Side-chain swaps in a minibinder against 7,8-dihydroneopterin aldolase

The target was 7,8-dihydroneopterin aldolase from Bacteroidia.

Target sequence: MTTQIRLDKMKFYAYHGVMEQERNVGNHFTVDLTITAPLEAATRTDALEDTINYAEVFAVVKREMDIPSRLLEHVGGRILASLKASFPQITALEVKVSKMSPPFGGDVESAAVILRETYKA

Starting binder sequence: GSSRYRTYYFAFERGGKKRFAVLNVELDEDGNLKSVHVVIFLDKSPRKRPLPEERLRGKTLDELKAEFKAELRALGATNIRQVPNLFEAVKALQ

Every structure and effect described here was computed by prediction, not measured.

The first mutant carried the binder swaps S3->T, Y5->L and H37->Q. S3 had hydrogen-bonded to target K11, Y5 had rested against target H28 and M100 with a backbone bond to S101, and H37 had touched target Y13. The swaps were predicted to impair binding. No reliable complex emerged, perhaps because two rings had left the interface together.

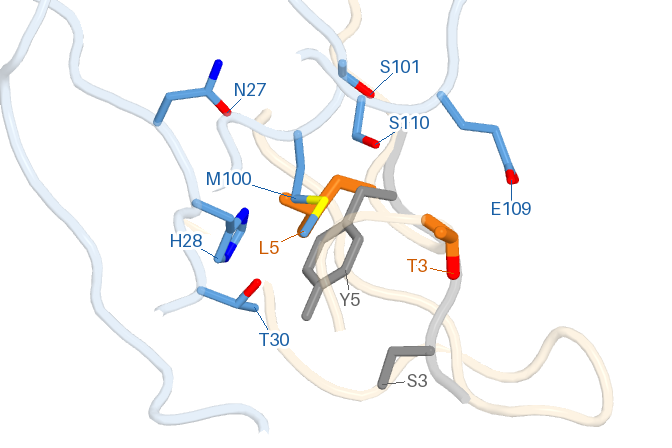
Y5->L and S3->T laid onto the earlier pose, with old side chains gray, new ones orange and target residues, including H28, M100 and S101, blue. These views use one predicted model apiece and draw its polar contacts as dashes; the text counts only contacts that most of the models share.

The swaps N24->G and K48->E came next. Binder N24 had hydrogen-bonded to target Y13 and the G26 backbone, while K48 had met target Y15 and the backbone of target N24. Predicted binding went down relative to the starting design, and the binder's placement became uncertain. Glycine cannot supply side-chain hydrogen bonds and may loosen a strand, though its effect was not isolated.

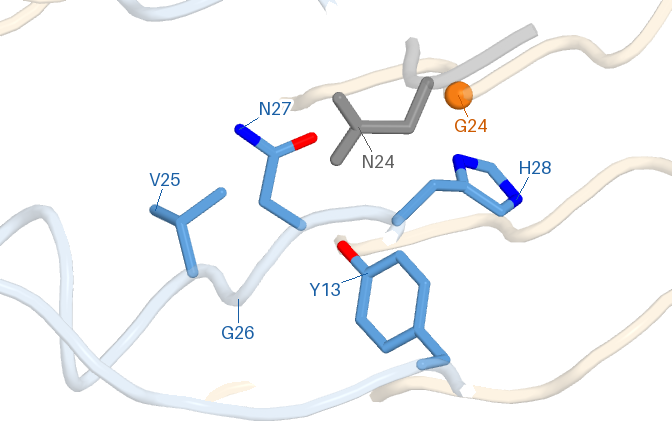
N24->G near target Y13, V25 and G26.

Another mutant of the starting design combined T7->E, F41->P and K48->R. T7 had grazed target S101, F41 had covered target N24 and V25, and K48 had reached target Y15 and N24. For this mutant, modelled binding deteriorated sharply. No trustworthy pose was found. Proline was a plausible culprit, since it removes the aromatic ring and interrupts a strand's hydrogen bonding.

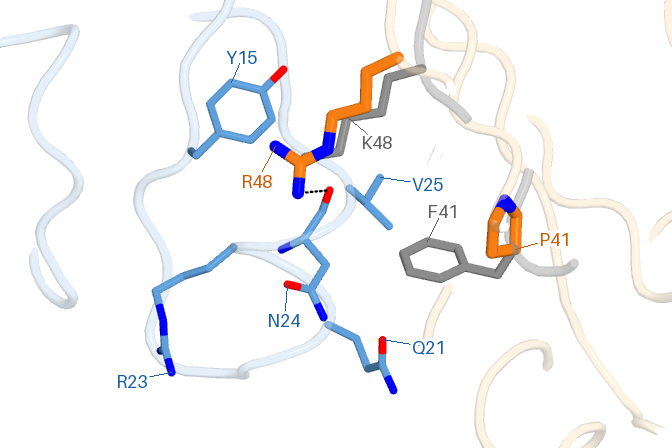
K48->R and F41->P near target Y15, N24 and V25.

Y5->F and F41->R were made in the starting design, where Y5 had met target H28, M100 and S101, and F41 target N24 and V25. The predicted outcome was a loss. Without a dependable pose, the missing hydroxyl and the new charge beside a valine both remained possible causes.

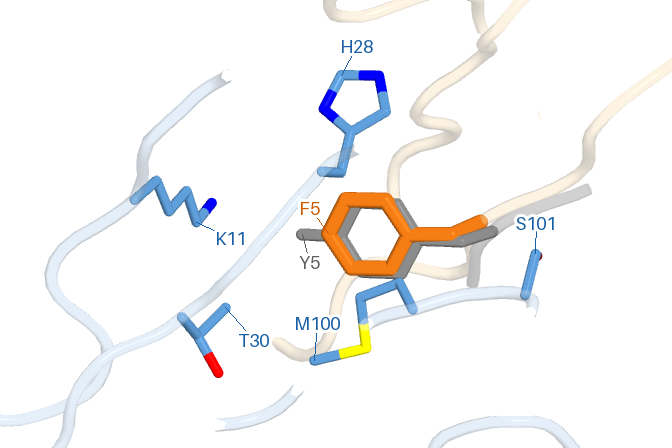
Y5->F near target H28, M100 and S101.

T7->S was paired with K48->R, changing residues beside target S101, Y15 and N24. The pair was predicted to improve binding and gave the best design so far. S7 formed backbone and side-chain hydrogen bonds with target S101, R48 kept the lysine's contacts, and binder F41 gained target Q21. The smaller serine may have let its strand settle closer, although neither swap was isolated.

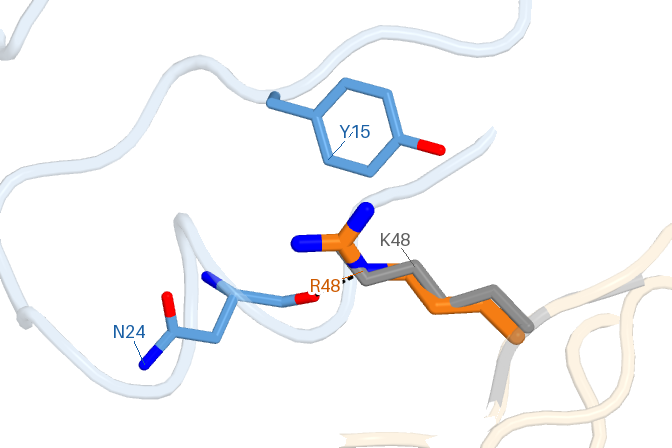
K48->R near target Y15 and N24.

E26->L and R48->E replaced the salt-bridge partner of target K11 and the arginine beside target Y15 and N24. Computed binding stayed about level, and neither swap was kept. L26 leaned on target H28, E48 touched target Y13 and hydrogen-bonded to Y15, and binder P46 reached target N24. These gains may have offset the lost bonds to target K11 and N24.

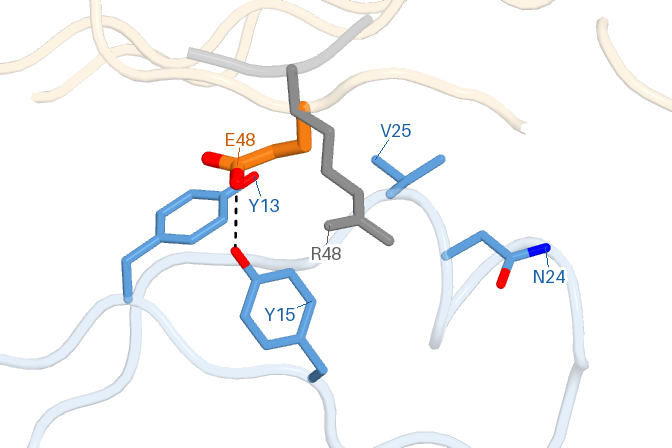
R48->E near target Y13, Y15 and N24.

The next swaps were Y9->F, K34->I and F41->Y. Y9 had brushed target S101 and P103, K34 had sat near the similarly charged target K11, and F41 had met target Q21 and N24. Modelled binding deteriorated. Y41 hydrogen-bonded to target N24 but lost Q21, F9 brushed only target P103, and I34 made no lasting contact. Any relief of charge repulsion was apparently outweighed.

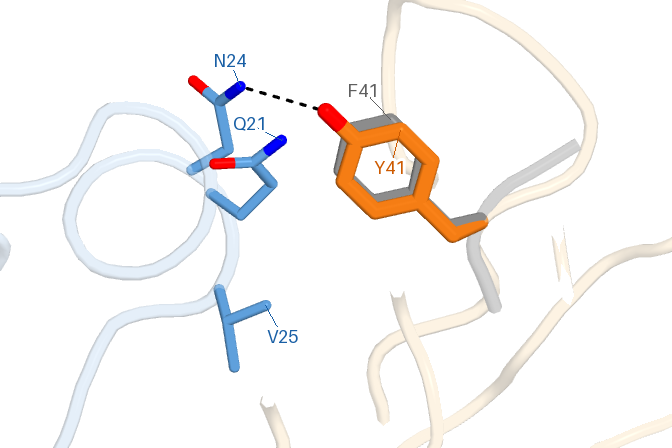
F41->Y near target Q21, N24 and V25.

S35->D and S45->E changed a strand serine hydrogen-bonded to target H28 and a loop serine with no steady partner. The predicted outcome was a gain, and both were carried forward. D35 kept the bond, and E45 stayed free of the target. A carboxylate may be a better partner for histidine, but the contacts alone did not explain the gain.

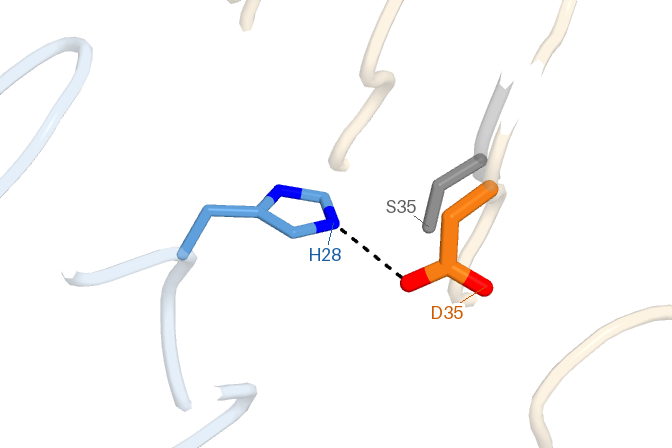
S35->D beside target H28.

E26->A and L86->F followed. E26 had paired with target K11 and touched H28, while the helical L86 had met target E22 and P103. The swaps were predicted to weaken binding. A26 lost the salt bridge, and F86 spread onto target M19 and Q21 but lost a backbone hydrogen bond to P103. Wider packing seemingly could not replace those polar links.

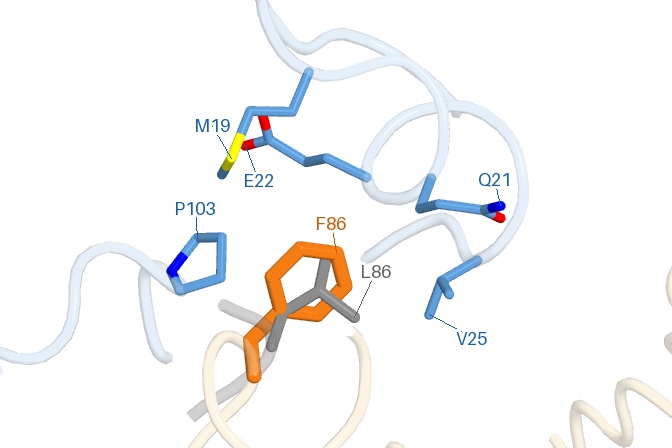
L86->F near target M19, Q21, E22 and P103.

Another mutant joined P46->I, P50->R and N85->S. P46 had only skimmed target N24, as N85 had target P103, and P50 had no steady partner. Predicted binding went up, making this the best design so far. I46 packed against target N24 and S85 skimmed target P103 through G105, while R48 left target Y15. Better packing or the removal of two strand prolines could have helped.

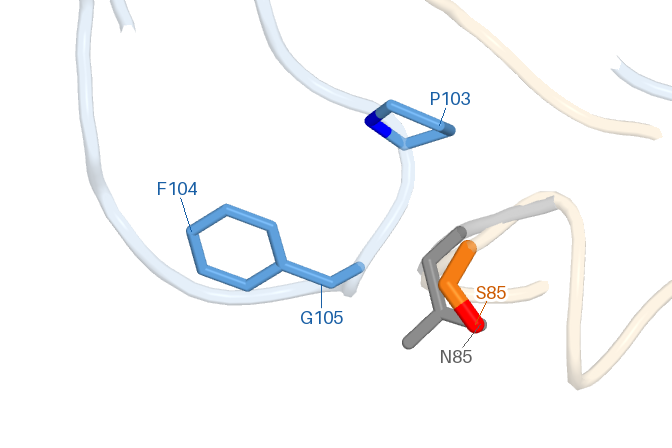
N85->S near target P103, F104 and G105.

G31->D, K59->L and T78->V altered loop residues without stable target contacts. Modelled binding persisted essentially unchanged, and the swaps were dropped. The new residues likewise stayed out of the interface.

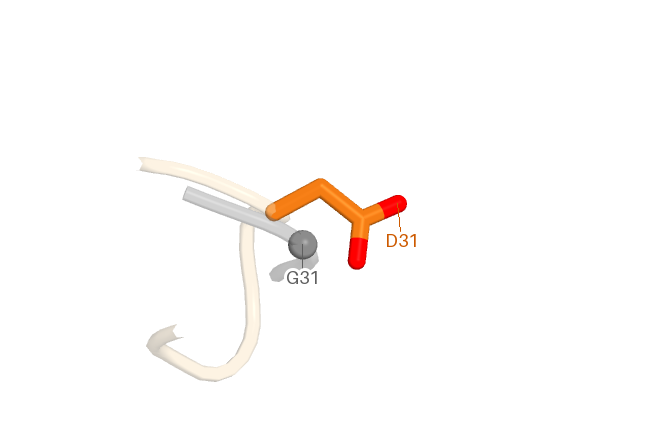
G31->D, with no target residue close enough to draw.

D43->P and R57->E also changed loop positions that had not engaged the target. The predicted outcome was no real change, and neither was retained. Neither found a partner, although binder R48 gained a hydrogen bond to target N24.

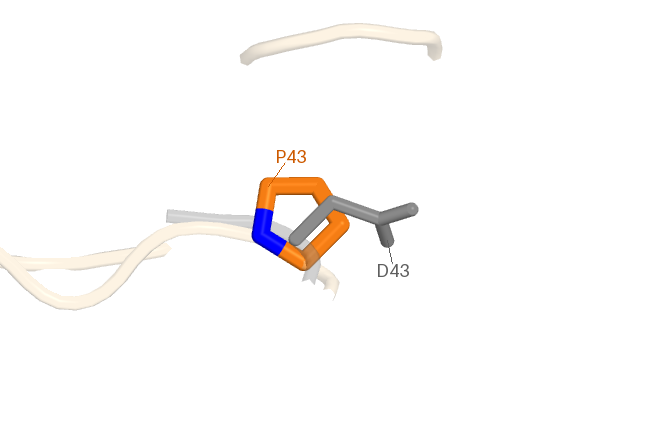
D43->P, with no target residue in range.

E67->N, in a helix, was combined with the loop swap T78->V, both at positions lacking steady target contact. They made little difference to computed binding and were set aside. The replacements formed no lasting contacts either.

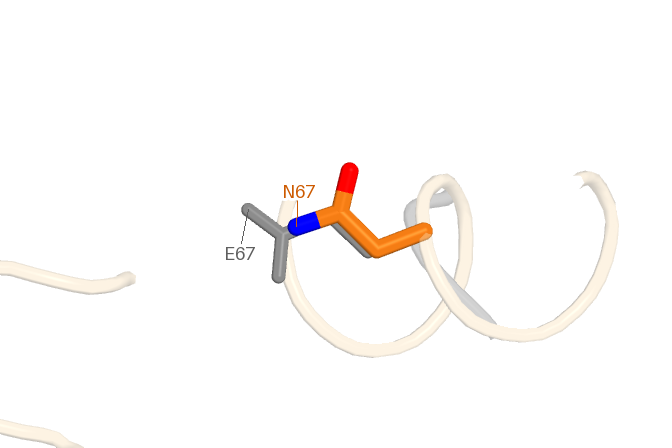
E67->N, with no target residue nearby.

F20->W, N24->M and D35->K came next. F20 had touched target Q21, binder N24 had hydrogen-bonded to target Y13 and G26, and D35 to target H28. Predicted binding fell steeply. W20 and M24 added packing, but those hydrogen bonds vanished, K35 scarcely reached target H28, and binder F41 lost target Q21, N24 and V25. Added bulk may have displaced F41, compounding the polar losses.

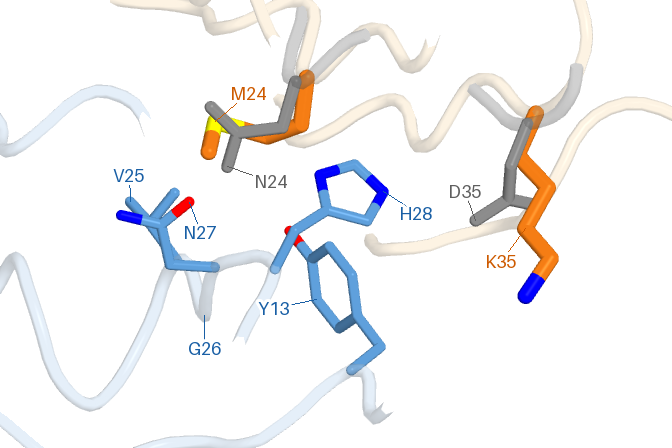
N24->M and D35->K near target Y13, G26 and H28.

R6->L and Y9->W changed the first strand, where R6 had grazed target S101 and Y9 had lain against target P103. Modelled binding deteriorated. L6 still grazed its partner, but W9 moved to target V25 and binder F41 lost target Q21. The larger ring perhaps fitted poorly beside the proline.

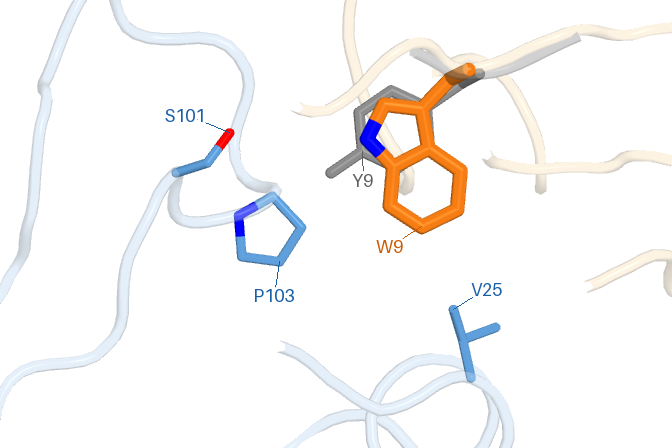
Y9->W near target V25, S101 and P103.

I46->V and L86->I altered residues that had packed against target N24 and against target M19, Q21, E22 and P103, respectively. The predicted outcome was a loss. V46 lost its contact, I86 lost target E22, and binder F41 lost target Q21. Side-chain length and branching appeared to matter even in these conservative swaps.

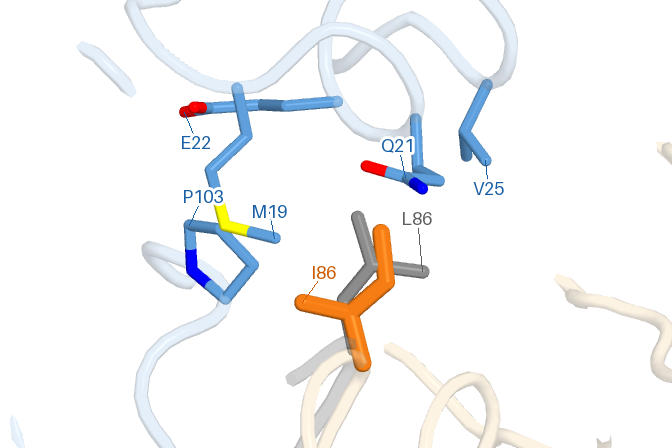
L86->I near target M19, Q21, E22 and P103.

The best design overall carried T7->S, S35->D, S45->E, P46->I, K48->R, P50->R and N85->S. Its interface was modelled confidently, and it was predicted to bind far better than the starting design.

Final sequence: GSSRYRSYYFAFERGGKKRFAVLNVELDEDGNLKDVHVVIFLDKEIRRRRLPEERLRGKTLDELKAEFKAELRALGATNIRQVPSLFEAVKALQ

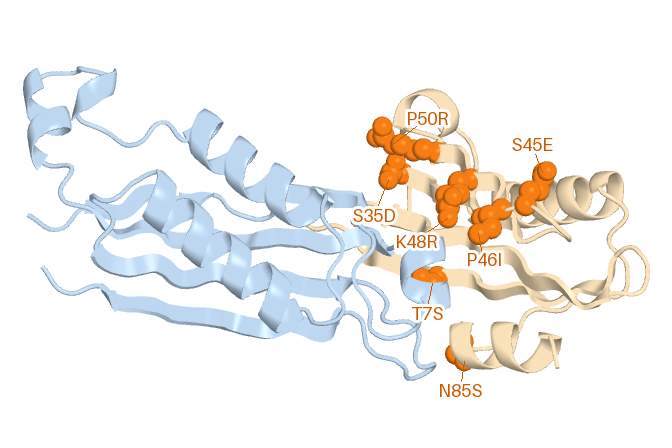
The final complex, with the target pale blue, the binder pale orange and side chains that differ from the start as orange spheres.

The predictions favored a binder whose strands offered short polar side chains: serine at 7 for target S101, asparagine at 24 for target Y13 and G26, and aspartate at 35 for target H28. Around these, they favored closely fitted packing: tyrosine at 5 on target H28 and M100, tyrosine at 9 on target P103, phenylalanine at 41 across target Q21, N24 and V25, isoleucine at 46 on target N24, and leucine at 86 among target M19, Q21, E22 and P103. Binder positions 26 and 48 were more tolerant when new contacts replaced old ones, and swaps confined to positions outside the interface changed little. Because swaps came in groups, each preference remained an inference, but the predictions argued against proline or polar groups at 41, tryptophan at 9, reshaping L86, and trading the hydrogen bonds at 24 and 35 for bulk.